# A minibinder against a C2 domain-containing protein

The starting design was a 65-residue minibinder that laid an N-terminal loop and two helices against the strands and loops of a C2 domain-containing protein from Euteleostomi.

Target: MNTIVIFGLEAVSQHLRYRIVLFLVLNHSPHFFLLDTYVKLTLLNSMGQEMSKCKTSICHGQPNPTYKETFVFQVALFQLSDVTLILSVYNKRSMKRKEMIGWISLGLNSSGEEELTHWTQMKESKGQQVCRWHSLLES

Starting binder: QPPHFLDGMTPEMLLSIFESGKEFLRKRYGEEKAKEMIKTLAETFADLFKDPDEYDEMRKALGLQ

Modelled complex:
């Protein structure tokens, strides 16, 4: 496993919620500096339907890509336990081709205990940003 | 405009994040690689520290010489 992310999640207000997500992607592969990578964030409802989608900028040829970017998702407080947030890291191979390097999911369908803990802590933190480390799953 | 991740970040929060990251990475890559990766990452946040002594203090706490 070569790809690790750290990002913060934040939940604010009673009936309008948004999250600030900063992505740092650490990869310790000797060939990662040859890649042009970005992160896709996909928010799903309880039925698995896409509610929204965001992408970071592309980081070109860096051994440890860093995405100091913030994304806001409009999620009602009562929906927070019913949504899934998927983070997918892609290598953009050309204008028309991309390859998924790894992914994780948080929320209703969390991919692991670290992901579930992060979501739970975010829900309990009353607007404090919660940052945690995650290992990406390979696709 | 959404708040920037760094707008609410204190040196204490960064230290806590990097300390947990050092253990997380050590278990996966070993101590030397973990230190290298944390050092590289910490350098991307160096501009958050107005006082060079605070940055040096963080480096020492993380074991980054």
């Amino acid at each position: 496993m070569n790809t690790i992310v750290i990002f913060g999640l934040e939940a604010v207000s009673q009936h309008l919620r948004y999250r600030i997500v900063l992505f740092l992607v650490l990869n310790h592969s000797p060939h990662f500096f040859l890649l042009d990578t970005y992160v896709k964030l996909t928010l799903l409802n309880s039925m698995g339907q896409e509610m929204s989608k965001c992408k970071t900028s592309i980081c070109h040829g860096q051994p440890n890509p860093t995405y100091k970017e913030t994304f806001v998702f409009q999620v009602a407080l009562f929906q927070l336990s019913d949504v899934t947030l998927i983070l997918s890291v892609y290598n953009k191979r050309s204008m028309k081709r991309k390859e998924m390097i790894g992914w994780i999911s948080l929320g209703l369908n969390s991919s692991g205990e670290e992901e579930l803990t992060h979501w739970t802590q975010m829900k309990e933190s009353k607007g404090q940003q919660v940052c945690r480390w995650h290992s990406l799953l390979e696709s | 405009q959404p708040p920037h991740f760094l707008d609410g970040m204190t040196p204490e929060m960064l230290l806590s994040i990097f300390e947990s990251g050092k253990e997380f990475l050590r278990k996966r890559y070993g101590e030397e690689k973990a230190k290298e990766m944390i050092k590289t990452l910490a350098e991307t946040f160096a501009d958050l520290f107005k006082d060079p002594d605070e940055y040096d203090e963080m480096r020492k706490a993380l074991g980054l010489q």

Binder helix 1 gathered Ile17, Phe24 and Leu25 around target Trp133, which also met Ile38 and Leu41 from helix 2. Below, residues belong to the binder unless marked as the target's. All complexes were modeled, and all binding outcomes predicted from them rather than measured.

## Helix 1 and the N-terminal loop

The first mutant was p.Leu25Ile + p.Tyr29Pro. Leu25 lay against target Ile4 and Trp133, while Tyr29 touched target Ile4 and hydrogen-bonded to the target's Met1 backbone. The mutant was predicted to bind less strongly than the start. Ile25 kept only target Trp133, and Pro29 met target His28 instead of its old partners. Proline may also have strained the helix.

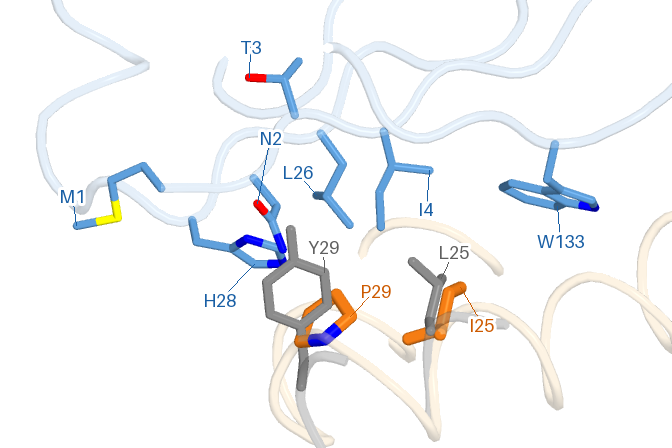
p.Leu25Ile + p.Tyr29Pro near target Ile4, His28 and Trp133, with old side chains gray, new ones orange and target residues blue. Only one of the repeated predictions is pictured each time, with dashes for its possible hydrogen bonds; the discussion ignores those that don't recur across predictions.

In p.Pro3Val + p.Leu25Lys, the loop proline touching target Ile20 changed along with Leu25. The complex was expected to form far less readily, and no reliable pose emerged. Burying lysine's charge beside target Ile4 and Trp133 was a plausible cause.

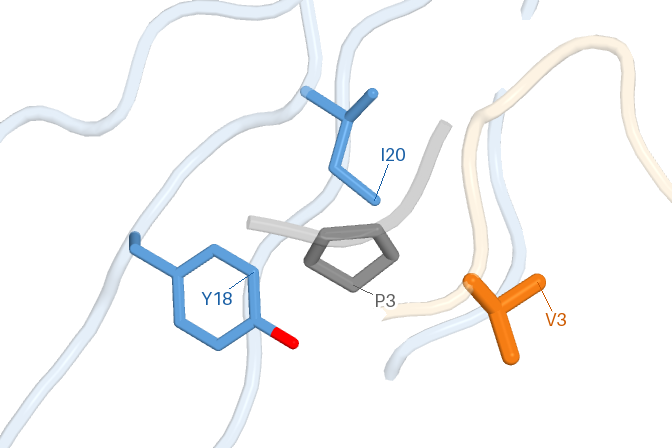
p.Pro3Val, overlaid on the earlier pose, near target Tyr18 and Ile20.

Next, p.Phe5Ile + p.Gly21Asn replaced a ring resting on target Leu22 and a glycine grazing target Trp133. The pair was predicted to weaken the complex greatly. The binder's placement became uncertain, perhaps because asparagine crowded the tryptophan.

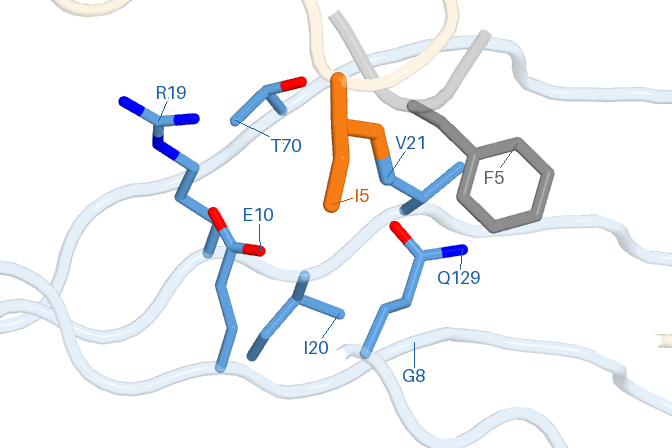
p.Phe5Ile near target Arg19, Val21 and Thr70.

## Position 17 and the edge of helix 2

Before p.Ile17Val + p.Lys33Asn + p.Glu36Asn, Ile17 touched target Ile6 and Cys131, Lys33 hydrogen-bonded to target His28, and Glu36 had no steady partner. Swapped in, these left predicted binding about the same. Val17 kept the backbone hydrogen bond to target Trp133 and nestled against target Phe7, Cys131 and Trp133. Asn33 lost the bond to target His28, suggesting that it mattered little.

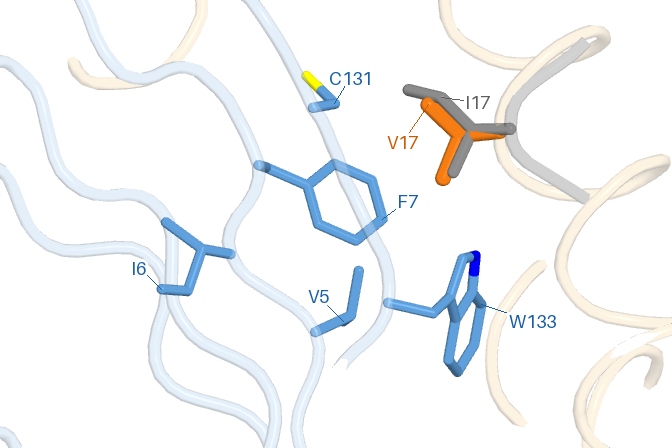
p.Ile17Val near target Phe7, Cys131 and Trp133.

The pair p.Thr40Ala + p.Asp47Glu altered helix 2, where Thr40 brushed target Asn64 and Asp47 made no lasting contact. The computed verdict was favorable, and this became the running best. The new residues engaged the target no more than the old, so the contacts did not explain the gain.

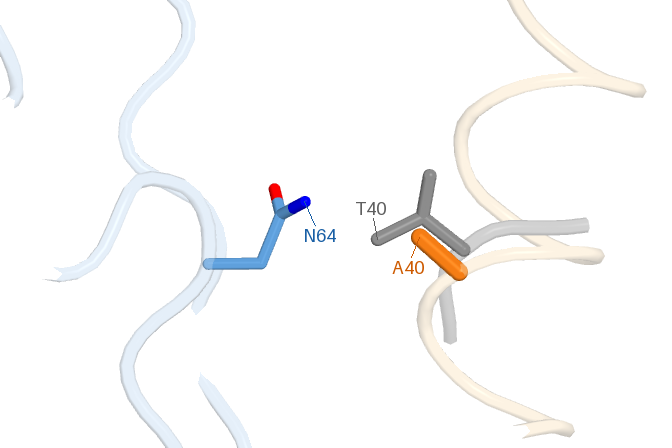
p.Thr40Ala beside target Asn64.

## The loop and the aromatic face of helix 1

The mutant p.Leu6Tyr + p.Gly21Tyr enlarged residues that skimmed target Arg19 and Trp133, respectively. It was predicted to bind far less strongly than the running best and had no dependable pose. Glycine's lack of a side chain may have been what let helix 1 approach closely.

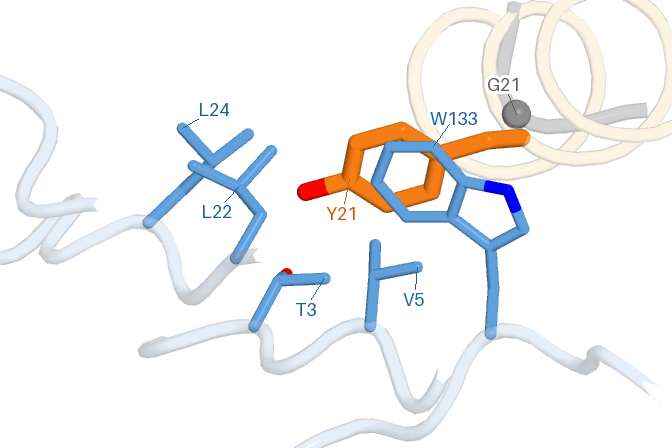
p.Gly21Tyr, overlaid on the earlier pose, near target Leu24 and Trp133.

Then came p.Phe5Met + p.Tyr29Phe. In the running best, Phe5 lay against target Lys68 and Glu69 with a backbone hydrogen bond to target Arg19, and Tyr29 still bonded to target Met1. The complex was expected to form less readily. Met5 added target Val21, and Phe29 met target Asn2, Ile4 and Asn27, but both hydrogen bonds vanished, possibly outweighing the new packing.

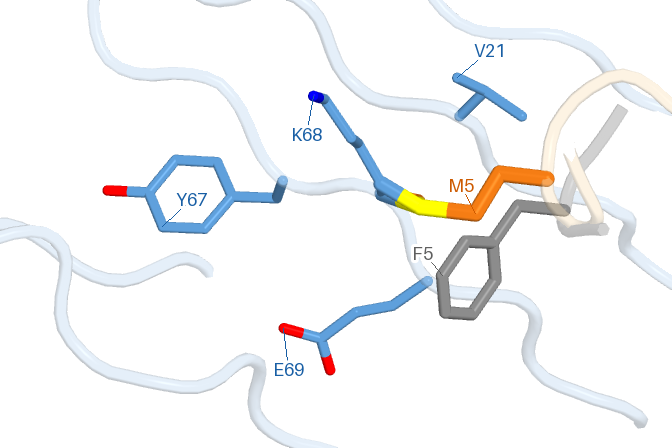
p.Phe5Met near target Val21, Lys68 and Glu69.

In p.Leu6Ile + p.Tyr29Phe + p.Leu41Phe, Leu6 and Tyr29 changed alongside Leu41, which leaned on target Trp133. The set was predicted to weaken the complex. Ile6 grazed target Val21, Phe29 again lacked the hydrogen-bonding hydroxyl, and Phe41 traded target Trp133 for target Leu24. Either loss could have contributed.

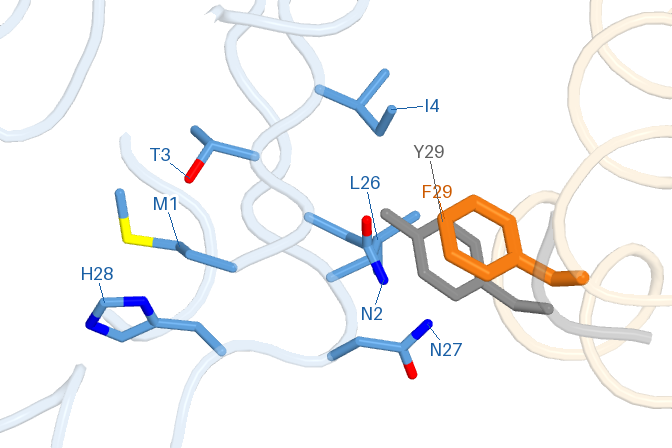
p.Tyr29Phe near target Met1, Asn2 and Ile4.

With p.Phe5Glu + p.Phe24Met, the loop's ring was replaced together with the one spanning target Thr3 and Trp133 through Ser135. Placed in the running best, the pair severely impaired modeled binding, leaving no trustworthy pose. Flexible side chains, one of them charged, probably could not supply the same broad packing surfaces.

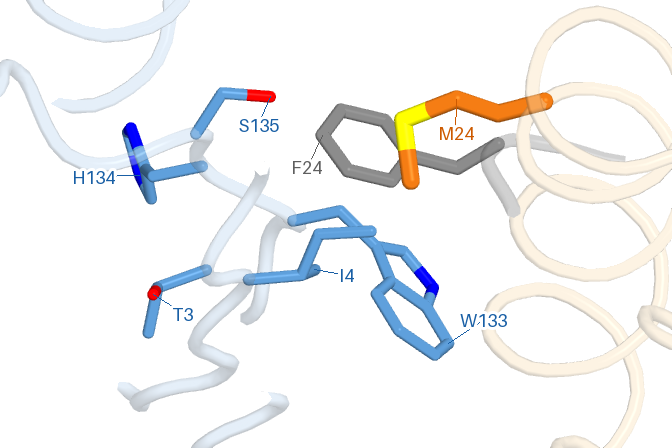
p.Phe24Met near target Trp133, His134 and Ser135.

The mutant p.Leu6Met + p.Ser20Phe + p.Phe24His revisited Leu6 and Phe24 and changed Ser20, which lightly touched target Trp133. The prediction was strongly unfavorable, with no settled placement. Extra bulk at 20 or a more polar ring at 24 may have disturbed packing around the tryptophan.

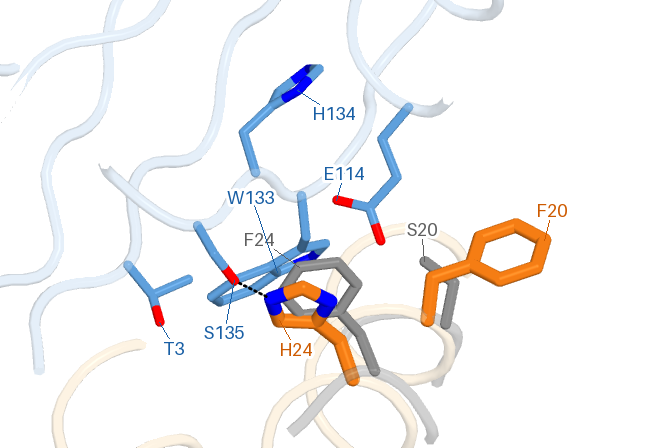
p.Ser20Phe + p.Phe24His near target Trp133, His134 and Ser135.

## Around target Cys131 and Trp133

Before p.Ile17Phe + p.Thr44Ile + p.Pro52Leu, Ile17 touched target Phe7 and Cys131, Thr44 made a backbone hydrogen bond to target Lys68, and Pro52 had no steady partner. The mutant was predicted to bind more strongly and became the running best. In a shifted pose, Phe17 covered target Cys131, Arg132 and Trp133, Ile44 met target Phe23, and Ser20 hydrogen-bonded to target Trp133. Broader nonpolar packing likely helped, though no substitution was tested alone.

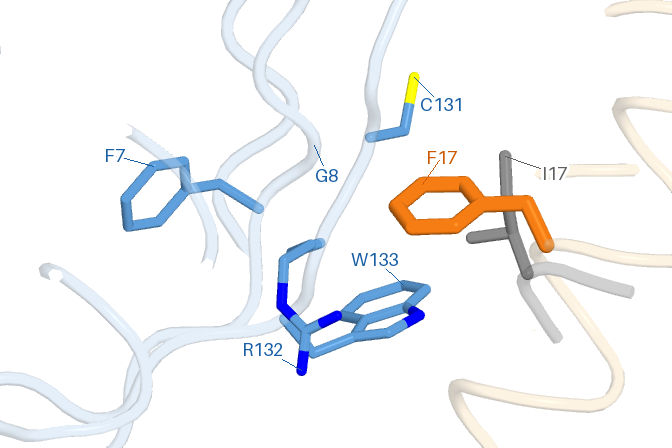
p.Ile17Phe near target Cys131, Arg132 and Trp133.

On this background, p.Leu6Lys + p.Tyr29His changed a leucine now without steady contact and a tyrosine resting on target Ile4. The complex was expected to form far less readily. Lys6 brushed target Arg19, and His29 moved to target Asn2. Repulsion between lysine and arginine was one possible cause.

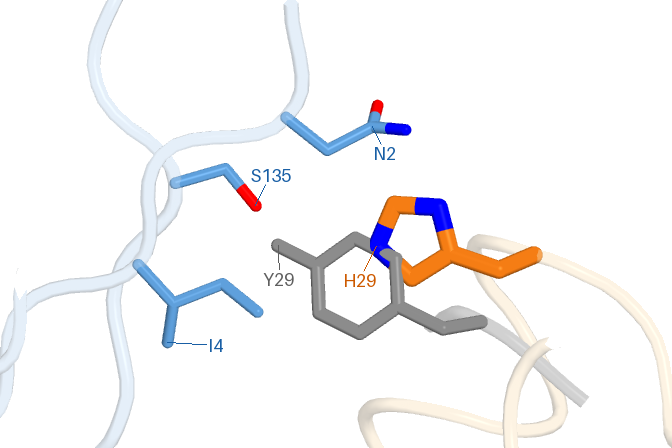
p.Tyr29His near target Asn2, Ile4 and Ser135.

The set p.Phe5Met + p.Phe17Tyr + p.Phe24Leu altered rings lying on target Lys68, Cys131 through Trp133, and Trp133 and His134, respectively. It was predicted to weaken the complex sharply. The pose shifted: Met5 disengaged, Tyr17 gained target Ile6 but stopped packing against target Arg132 and Trp133, and Leu24 exchanged target His134 for Ile4. Thinner coverage of that stretch probably hurt.

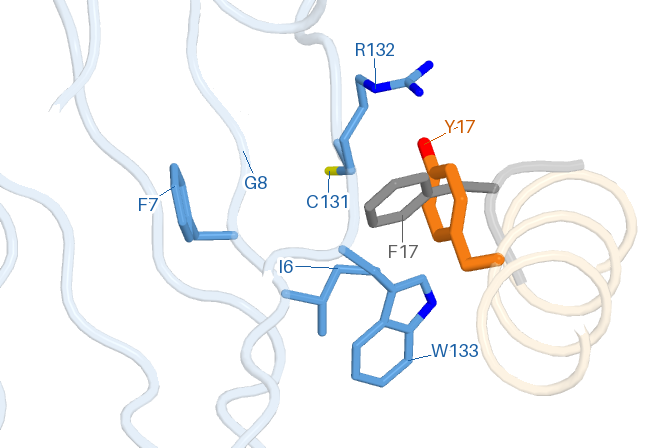
p.Phe17Tyr near target Ile6, Cys131 and Trp133.

In p.Tyr29Leu + p.Ala40Pro + p.Leu48Val, the tyrosine on target Ile4 changed with residues grazing target Asn64 and Lys68. The swap left computed binding essentially unaltered and was not kept. Leu29 met target His28, while Pro40 and Val48 made no stable contact. Tyrosine was apparently dispensable in this combination.

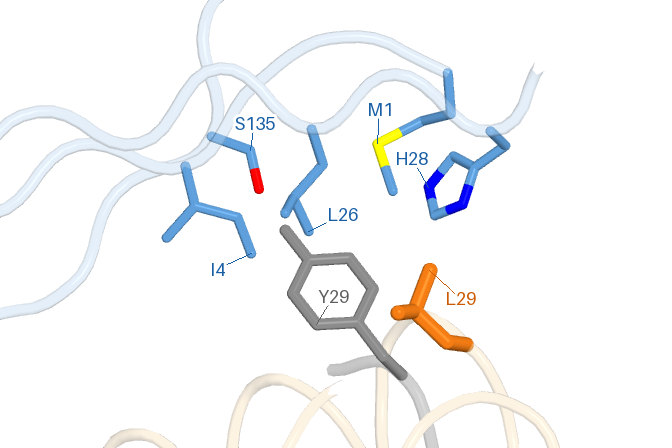
p.Tyr29Leu near target Ile4 and His28.

Next, p.Phe17Leu + p.Gly21Ile + p.Arg28His replaced the ring over target Cys131 through Trp133 and two residues skimming target Trp133 and Ser135. The computed verdict was strongly unfavorable, and the binder could not be placed reliably. As with asparagine and tyrosine, crowding at position 21 was a reasonable suspect.

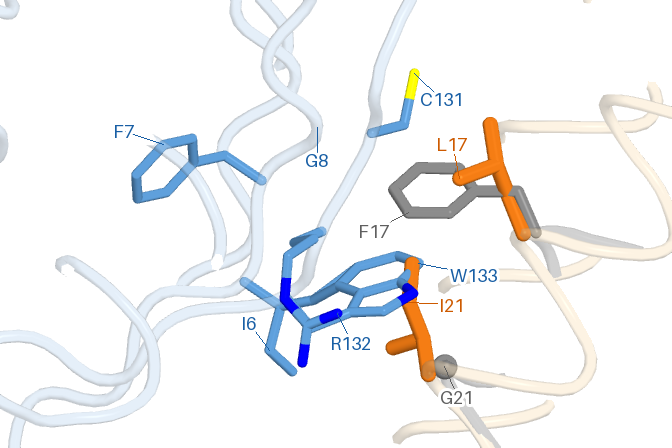
p.Phe17Leu + p.Gly21Ile, overlaid on the earlier pose, near target Cys131, Arg132 and Trp133.

## Toward target Gln129 and Thr70

The pair p.Met13Arg + p.Met58Arg changed one methionine in each helix, neither in steady contact with the target. The mutant was predicted to bind far more strongly and became the running best. Arg13 hydrogen-bonded to target Gln129, while Arg58 found no partner there. In the loop, Pro2 reached target Thr70, Phe5 met target Glu69, and Asp7 formed a salt bridge with target Arg19, although Met9 lost its contacts. The new bond and a better-seated loop may together have explained the gain.

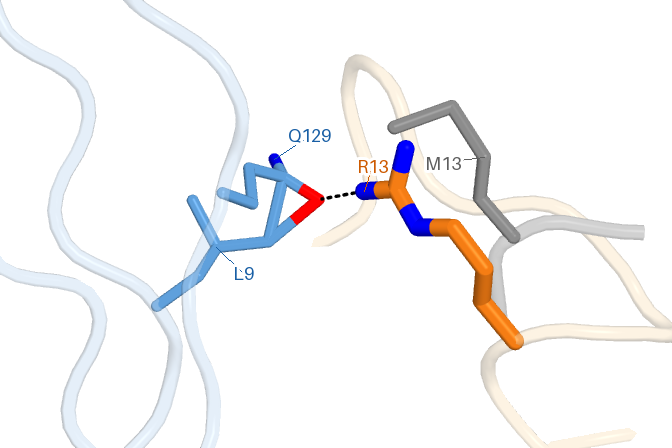
p.Met13Arg near target Leu9 and Gln129.

Before p.Pro2Tyr + p.Pro3Gln + p.Phe24Val, the prolines engaged target Thr70 and Arg19, and Phe24 covered target Ile4, Trp133 and His134. The mutant complex was expected to form less readily. Tyr2 came away, Gln3 made only glancing contacts, Val24 kept just target Trp133, and the Asp7 salt bridge disappeared. The prolines may have held the loop in shape, and valine probably lacked the ring's reach.

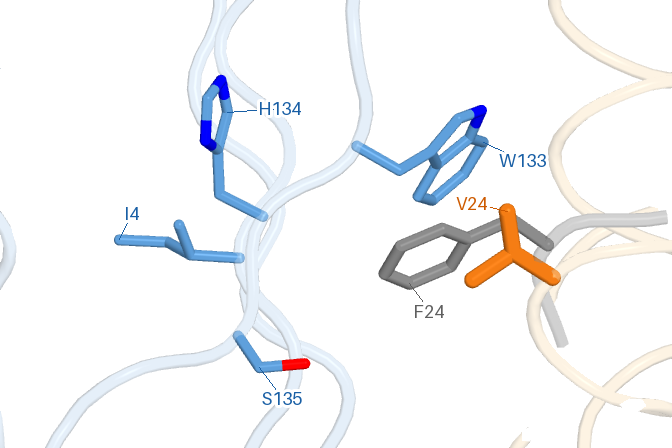
p.Phe24Val near target Ile4, Trp133 and His134.

## The interface as a whole

The overall best design carried p.Met13Arg + p.Ile17Phe + p.Thr40Ala + p.Thr44Ile + p.Asp47Glu + p.Pro52Leu + p.Met58Arg. It had a confidently modeled interface and was predicted to bind far better than the start.

Final binder: QPPHFLDGMTPERLLSFFESGKEFLRKRYGEEKAKEMIKALAEIFAELFKDLDEYDERRKALGLQ

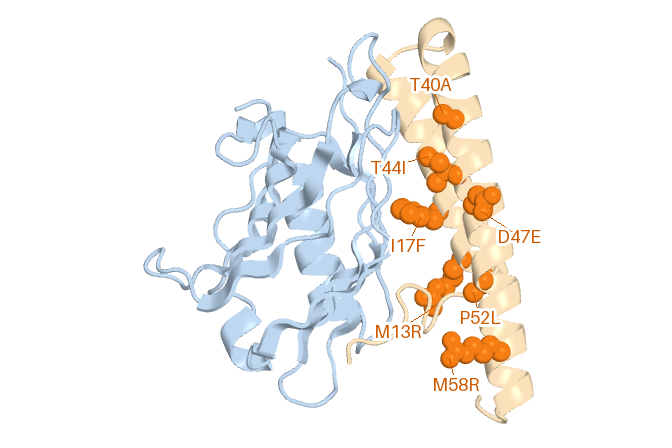
The final complex, with the target pale blue, the binder pale orange and side chains that differ from the start as orange spheres.

The predictions favored a nonpolar cradle around target Trp133, built from Phe17, Phe24, Leu41 and Phe45, with Gly21 leaving room and Ser20 adding a hydrogen bond. Beside it, they favored hydrophobic packing from Leu25 on target Ile4 and Ile44 on target Val25 and Thr66. Tyrosine suited position 29, though leucine was tolerated in one combination. At the margins, the preferred design held Pro2, Pro3 and aromatic Phe5 along target Thr70, and paired Asp7, Arg13, Arg28 and Asp51 with target Arg19, Gln129, Ser135 and Lys68, respectively.

The predictions disfavored mutants that added a side chain at 21, put a charge at 25, or replaced Pro3, Phe5, Leu6 or Phe24. Because substitutions always came in groups, each single-position preference remains an inference.